The starting design was a nanobody set against a VgrG/Pvc8 family contractile injection system protein from Delftia acidovorans. It lay across several target strands and their adjoining loops, using all three CDRs and part of its framework.

Target sequence: MTRRVTIHTPLGEQLHFRELRGQENISQLFSLDVEMLSESESIDPKALLGKNPTIEIETQGGGRRFIDGIVTRFGMQGQDHRHYAYKARLSPW

Starting nanobody: QVQLQESGGGLVQAGGSLRLSCAASGNSDDGYYMGWYRQAPGKEREFVAAINRRGNTDYADSVKGRFTISRDNAKNTVYLQMNSLKPEDTAVYYCASYSSRYWGQGTQVTVSS

A model of the two together, with the target as the first chain:
């Protein structure tokens, strides 16, 4: 069973969703940590801080779930050869 | 699959206004993140403005206070109202959906000094 997850941000295809941690079965008051991958080592945090990305989750049966939040933290976590890992903290508002 | 059609570009004098439209067809997801990007000759494509499914908006610093993004969900159309235009706003403007996975053909905006 394949489940696709996409994050929509102002940086478009420069950031690709990798992992969502912390609140997959959430109450509305918890923050979320999102790991993303990029080929760029030099993403300016101002491009995402304070912005309103949307996480799109494909569900069984072809439906979709959306999680909206405000980026309160953003930074690079590390490198894996050709990819740089970035982490964002999203507040649900 | 999503098809995006931009319109509203043109030639305008500095200080003038234009309104760009982006009609989406084939798109079944009313909640998707939609936005505008632009590319001037010899430069990388840059973010301009975006609107999410709840109507929250994001803007590049260079256009804040001058540009306004909005959406008409009944028409599946996103608009970019551009006021107080400057020569440095000259570019091809692209509508985009799904983290810029789908792009329109672009519409030229030229601001003469």
């Amino acid at each position: 069973m394949t489940r696709r997850v996409t994050i929509h941000t102002p940086l478009g295809e420069q950031l690709h969703f990798r992992e969502l941690r912390g609140q997959e079965n959430i109450s509305q008051l918890f923050s979320l940590d999102v790991e993303m991958l990029s080929e760029s080592e030099s993403i300016d945090p101002k491009a995402l801080l304070g912005k309103n990305p949307t996480i799109e989750i494909e569900t069984q049966g072809g439906g979709r779930r959306f999680i909206d939040g405000i980026v309160t933290r953003f930074g690079m976590q590390g490198q894996d050869h050709r990819h740089y890992a970035y982490k964002a903290r999203l507040s649900p508002w | 699959q999503v098809q995006l059609q931009e319109s509203g570009g043109g030639l305008v004098q500095a200080g003038g206004s234009l309104r760009l439209s982006c009609a989406a067809s084939g798109n079944s997801d009313d909640g998707y993140y939609m936005g505008w990007y632009r590319q001037a000759p010899g430069k990388e494509r840059e973010f301009v403005a975006a609107i999410n499914r709840r109507g929250n908006t994001d803007y590049a610093d260079s256009v804040k206070g001058r540009f306004t993004i909005s959406r008409d969900n009944a028409k599946n159309t996103v608009y970019l109202q551009m006021n107080s235009l400057k020569p440095e706003d000259t570019a091809v403007y692209y509508c985009a959906s799904y983290s810029s996975r789908y792009w329109g053909q672009g519409t030229q905006v030229t601001v003469s000094s």

No binder described here was made or assayed; the structures and binding effects are all predictions. Numbering runs sequentially along each chain, without an antibody scheme.

In CDR1, Tyr32 hydrogen-bonded to the target's Glu56 and Arg64 and lay against Phe66, while Tyr33 rested on His8 and Thr9. Framework residues Tyr37 and Phe47 met the target's Pro10. From CDR2, Arg53 and Arg54 formed salt bridges with the target's Asp68, and Asp58 held its Lys51–Asn52 loop. In CDR3, Tyr98 and Ser99 gathered around the target's His8.

## Variant 1: Ser99

Swapping Ser99 to Asp made predicted binding far weaker. This CDR3 serine had hydrogen-bonded to the target's His8 and to nearby backbone, including that of Ile7. The variant had no reliable pose, but aspartate cannot donate a hydrogen bond as serine does, and its charge may have been unwelcome near the target's Glu13.

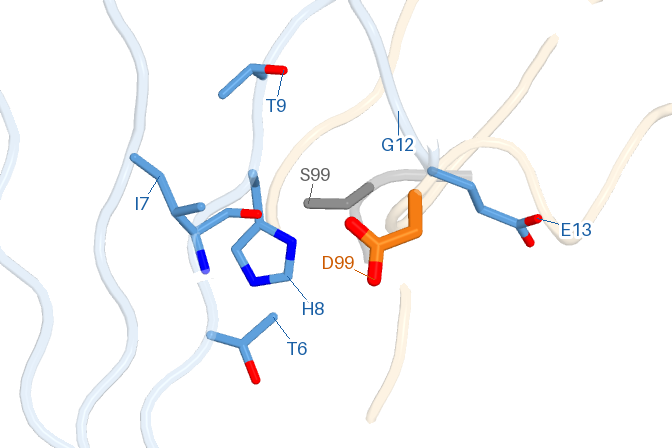
Ser99 to Asp near target Ile7, His8 and Glu13, with the old side chain gray, the new one orange and target residues blue. Dashes in these pictures mark polar contacts in a single prediction; the text goes by what most predictions agree on, which may be fewer bonds.

## Variant 2: Arg53

Arg53 to Glu, in CDR2, was predicted to destabilize the complex severely. The arginine had lain on the target's Phe66 and paired with Asp68. No convincing placement emerged, plausibly because the swap turned an attraction to Asp68 into a repulsion.

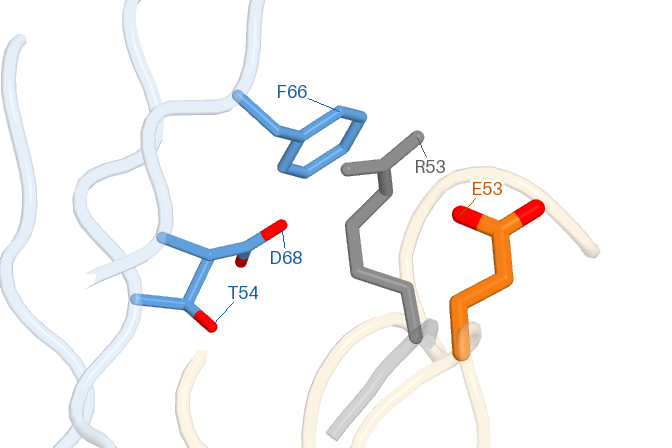
Arg53 to Glu, overlaid on the earlier pose, with target Thr54, Phe66 and Asp68.

## Variant 3: Asp29, Tyr32 and Tyr98

With Asp29 to Glu, Tyr32 to Asp and Tyr98 to Arg together, predicted binding was stronger, and this became the current lead. Asp29 had only grazed the target's Arg64, whereas the longer glutamate lay against it and formed a salt bridge. Asp32 gave up the tyrosine's hydrogen bonds and packing, but also paired with Arg64.

In CDR3, Arg98 stayed on the target's His8 and added a hydrogen bond to it through its own backbone, though it replaced a hydrogen bond to Arg64 with a close positive charge. The binder's Ser99 gained hydrogen bonds to the target backbone at Thr9 and Gly12. Acids around Arg64 offered an appealing explanation, but no swap could be credited alone.

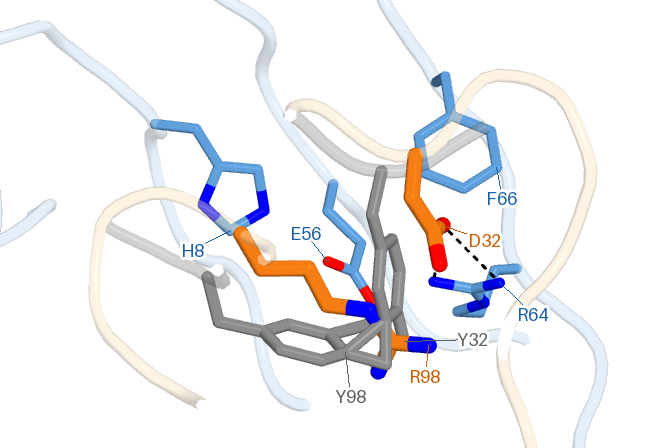
Tyr98 to Arg and Tyr32 to Asp, with target His8, Glu56, Arg64 and Phe66.

## Variant 4: Asn52

Predicted binding fell sharply when the binder's Asn52 was swapped to His. This CDR2 residue had only brushed the target's Asn52, Thr54 and Trp93, and the variant could not be placed with confidence. Such light contacts did not explain the loss, although the ring may have lacked room.

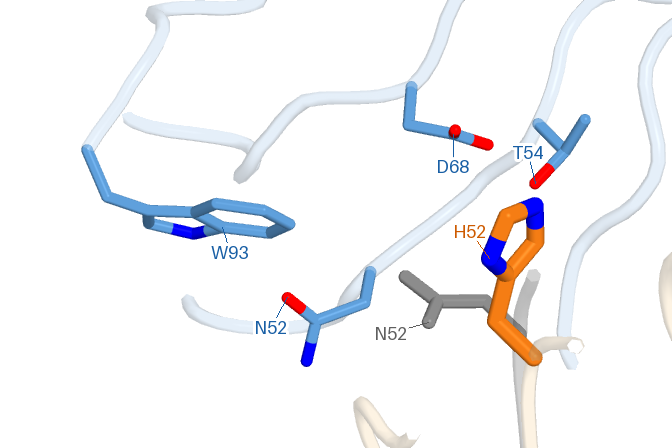
Binder Asn52 to His, superposed on the earlier pose, with target Asn52, Thr54, Asp68 and Trp93.

## Variant 5: Ser100

Ser100 to Gly was predicted to stabilize the complex and was carried into the current lead. The serine had skimmed the target's Gly12 and Glu13; glycine skimmed only Glu13, and neighbouring Ser99 lost its hydrogen bond to the Gly12 backbone. The contacts did not account for the gain. Glycine may have let CDR3 adopt an easier backbone conformation.

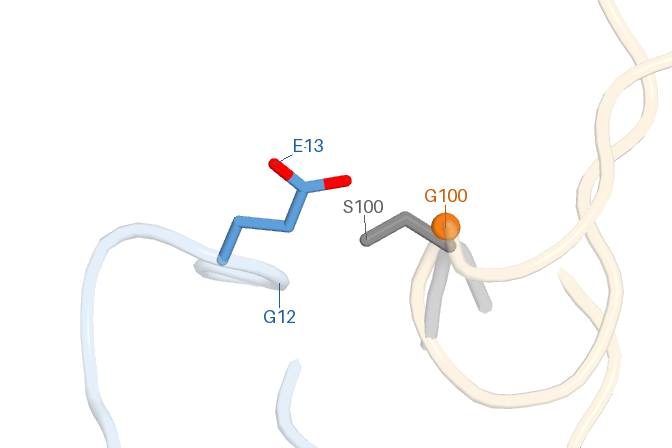
Ser100 to Gly beside target Gly12 and Glu13.

## Variant 6: Tyr33, Arg98 and Ser99

Combining Tyr33 to Arg, Arg98 to Lys and Ser99 to Arg gave much weaker predicted binding than the current lead. All three original residues had rested on the target's His8, and the variant found no dependable pose. Crowding long, positive side chains there, near the target's Arg64, may have been costly, but their effects could not be separated.

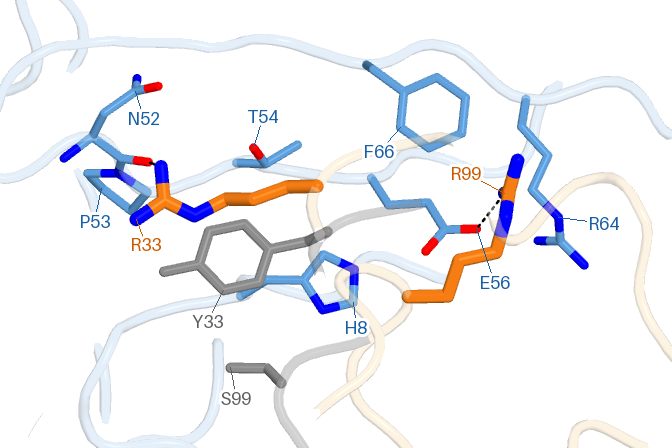
Tyr33 to Arg and Ser99 to Arg, with target residues including His8, Glu56 and Arg64.

## Variant 7: Arg54

Arg54 to Tyr, in CDR2, weakened predicted binding. In the current lead the arginine lay against the target's Asp68 without a steady salt bridge, and tyrosine kept that packing. The binder's Arg98 even gained a salt bridge to the target's Glu56. The contacts therefore left the loss unexplained, though removing a positive charge near Asp68 was a possible cause.

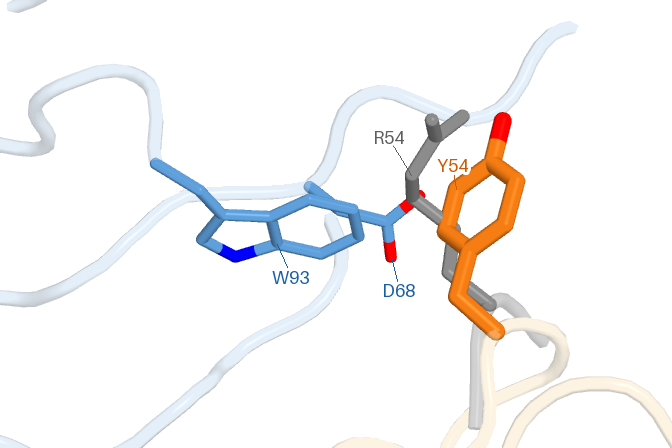
Arg54 to Tyr with target Asp68 and Trp93.

## Variant 8: Asp32, Tyr33 and Asn52

Asp32 to Ser, Tyr33 to Lys and the binder's Asn52 to Arg were together predicted to destabilize the complex greatly. The swaps removed an acid paired with the target's Arg64 and a ring lying on His8 and Thr9, and put a long side chain where asparagine had made only glancing contact. Any of these might have mattered, and the pose was too uncertain to say more.

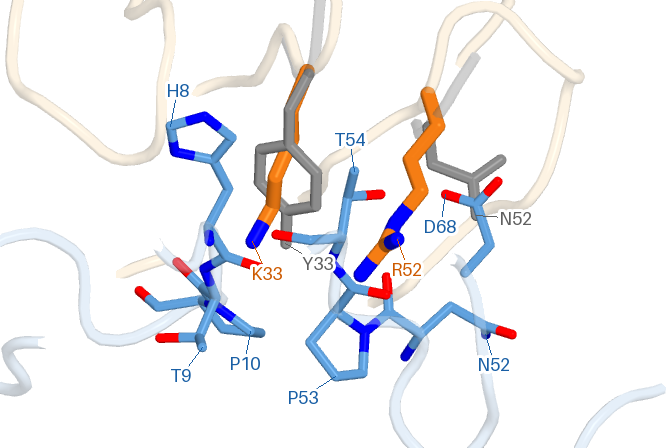
Tyr33 to Lys and binder Asn52 to Arg, laid over the earlier pose, with target His8, Thr9, Thr54 and Asp68.

## Variant 9: Asp32, Asp58 and Tyr59

This variant carried Asp32 to Tyr, Asp58 to Thr and Tyr59 to Asp, and its predicted binding was far weaker. No trustworthy pose was found. Restoring Tyr32 removed an acid from beside the target's Arg64. In CDR2, Asp58 had hydrogen-bonded to both the side chain and backbone of the target's Asn52, which threonine might not reproduce, while Tyr59 had hardly reached Lys51.

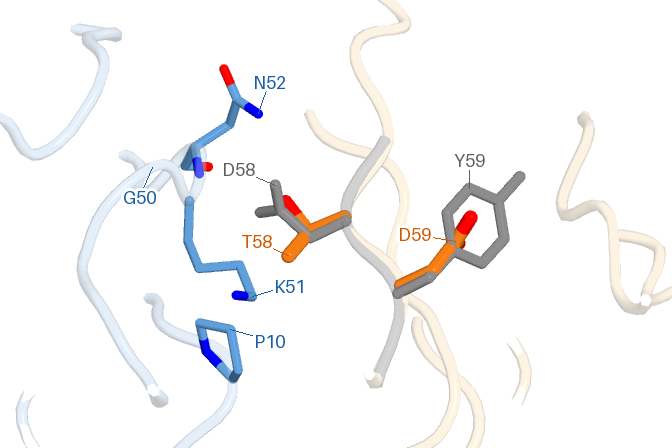
Asp58 to Thr and Tyr59 to Asp, overlaid on the earlier pose, with target Pro10, Lys51 and Asn52.

## Variant 10: Glu29, Asp32 and Asp58

A large drop in predicted binding followed Glu29 to Asp, Asp32 to Thr and Asp58 to Asn. Both CDR1 acids had formed salt bridges with the target's Arg64; one was now shorter and the other gone. Asn58 kept roughly the shape of aspartate but lost its charge beside the target's Lys51. With no settled pose, weaker electrostatic attraction was only a reasonable guess.

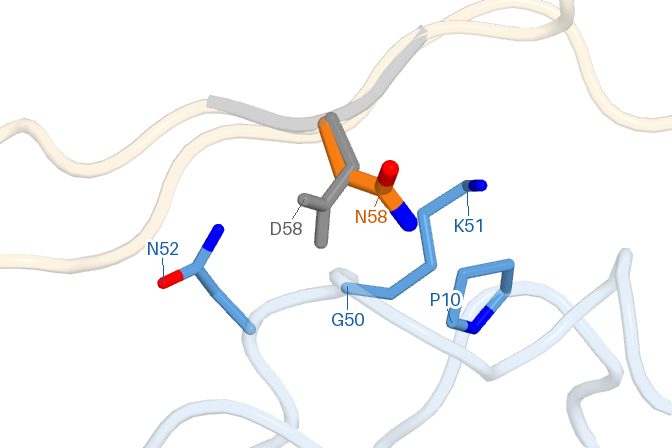
Asp58 to Asn, superposed on the earlier pose, with target Pro10, Lys51 and Asn52.

## Variant 11: Gly31

Gly31 to Leu strengthened predicted binding, and the variant became the current lead. Neither residue made steady contact with the target, but the surroundings changed. The binder's Glu29 gained packing on the target's Gly63 and Phe66 and a hydrogen bond to the Arg64 backbone. Binder Arg101 no longer sat close to the like-charged target Arg4.

In exchange, the binder's Asp32 lost its salt bridge to Arg64, and its Arg53 left Phe66. Leucine permits fewer backbone conformations than glycine, so it probably acted indirectly by reshaping CDR1.

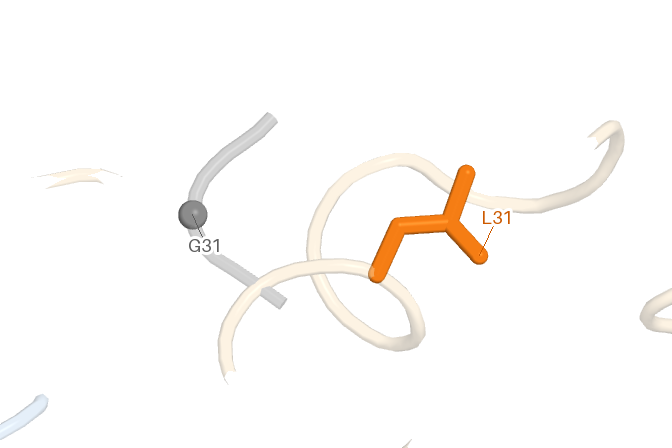
Gly31 to Leu, with the old binder laid onto the new pose and no target residue near enough to draw.

## Variant 12: Asp30, Tyr33 and Gly100

Predicted binding became much weaker with Asp30 to Gly, Tyr33 to Phe and Gly100 to Leu. In the current lead, Asp30 formed a salt bridge with the target's Arg64, which glycine could not supply. Phe33 kept the ring that had rested on His8 and Thr9 but lacked its hydroxyl, and Leu100 added bulk where glycine had helped. The variant had no reliable placement, and no single swap could be blamed.

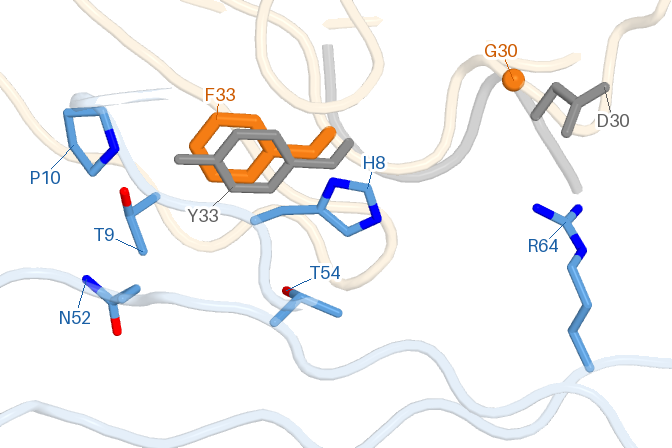
Tyr33 to Phe and Asp30 to Gly, with target His8, Thr9 and Arg64.

## Variant 13: Asp30, Asp58 and Tyr59

The set of Asp30 to Val, Asp58 to Ser and Tyr59 to Leu was predicted to destabilize the complex heavily, and its pose was unresolved. Tyr59 had scarcely met the target. The likelier costs were the acids, since Asp30 had paired with the target's Arg64 and Asp58 had held its Lys51–Asn52 loop.

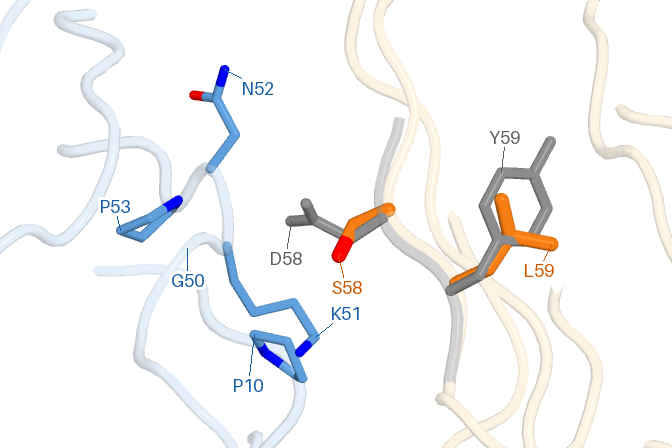
Asp58 to Ser and Tyr59 to Leu, laid over the earlier pose, with target Lys51, Asn52 and Pro53.

## Variant 14: Arg54

Arg54 to Tyr, now made in the lead carrying Leu31, gave far weaker predicted binding. This time the arginine had a salt bridge to the target's Asp68 to lose, which may explain the larger penalty. Tyrosine lay against Asp68 and Trp93, and the binder's Arg53 took over the salt bridge and returned to Phe66, apparently without compensating. The binder's Glu29 also lost touch with Gly63, and its Asn52 lost a hydrogen bond to Thr54.

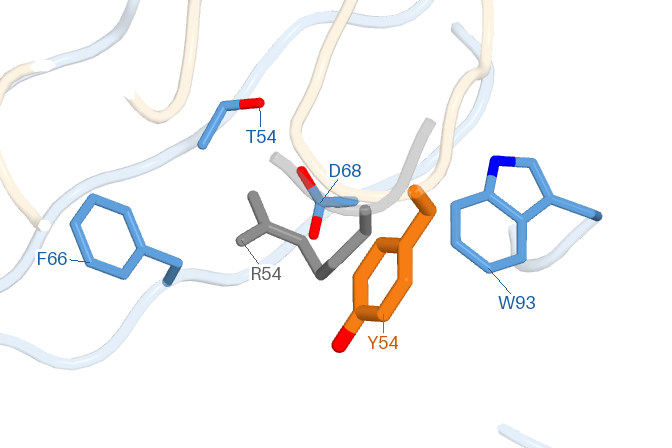
Arg54 to Tyr with target Thr54, Phe66, Asp68 and Trp93.

## Variant 15: Glu29, Arg54 and Tyr59

Together, Glu29 to Tyr, Arg54 to His and Tyr59 to Glu weakened predicted binding greatly. Tyr29 still covered the target's Gly63, Arg64 and Phe66, but without the salt bridge or the hydrogen bond to Arg64's backbone. His54 hardly reached Asp68, and Glu59, like the tyrosine, only grazed Lys51.

The binder's Asn52 also lost its hydrogen bonds to Thr54 and Asp68, and its Asp32 came unfavorably close to Asp68. A few new contacts elsewhere in CDR2 seemingly could not replace the lost charge pairs.

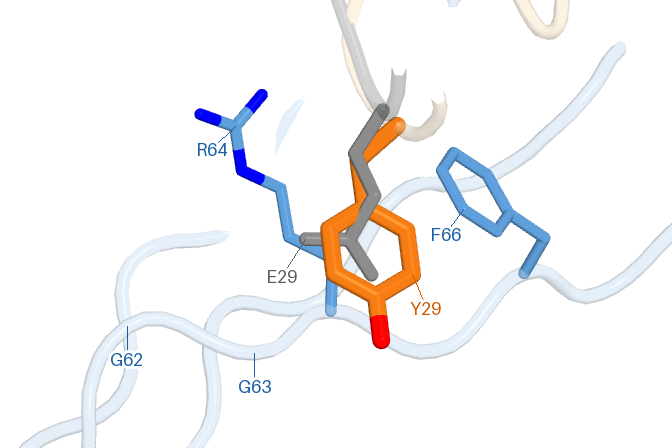
Glu29 to Tyr with target Gly63, Arg64 and Phe66.

## Variant 16: Ser99

Ser99 to His was predicted to destabilize the complex substantially. Histidine kept a hydrogen bond to the target's His8 and added packing on Gly12 and Glu13, but over in CDR1, Glu29 came away from the target's Gly63 and Phe66. The larger ring may have shifted the whole nanobody, so that extra local contact cost it fit elsewhere.

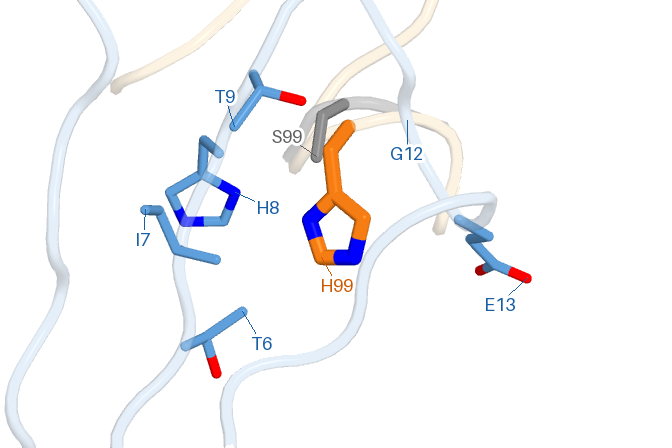
Ser99 to His with target His8, Gly12 and Glu13.

## What the predictions favor

The best design was variant 11, which carried Asp29 to Glu, Gly31 to Leu, Tyr32 to Asp, Tyr98 to Arg and Ser100 to Gly. Its predicted binding was far stronger than that of the starting design, and its interface was modelled with confidence.

Final nanobody: QVQLQESGGGLVQAGGSLRLSCAASGNSEDLDYMGWYRQAPGKEREFVAAINRRGNTDYADSVKGRFTISRDNAKNTVYLQMNSLKPEDTAVYYCASRSGRYWGQGTQVTVSS

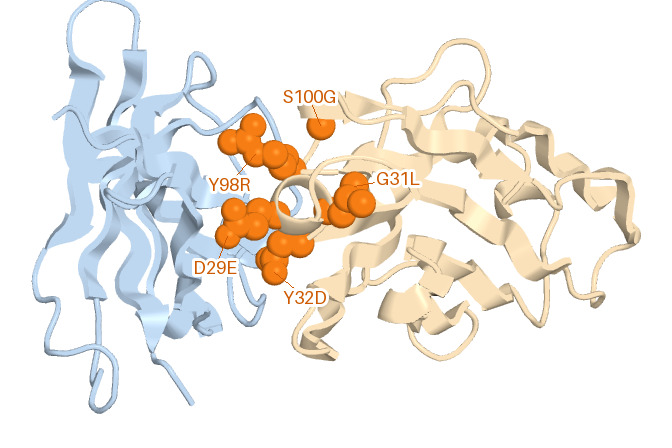
The final complex, with the target pale blue, the binder pale orange and side chains that differ from the start as orange spheres.

The predictions favored matching charges across this surface. The target's Arg64 was met by binder acids Glu29 and Asp30, with Glu29 and Asp32 also lying on Phe66. The target's Asp68 suited Arg54, supported by the binder's Asn52, which hydrogen-bonded to it and to Thr54. Binder Arg98 paired with Glu56, despite its nearness to Arg64.

Around the target's His8, the favored arrangement was the Tyr33 ring, Arg98 and a small hydrogen-bonding Ser99. Binder Asp58 held the Lys51–Asn52 loop, although it and Tyr33 were only ever swapped alongside other residues. Tyr37 and Phe47 covered the target's Pro10 and were never varied. Leu31 and Gly100 each helped with little or no direct contact, probably through loop shape.

The changes to avoid, on these predictions, were an acid at binder position 53, tyrosine in place of Arg54, larger residues at 52 or 99, and combinations that stripped away the acids facing the target's Arg64 and Lys51.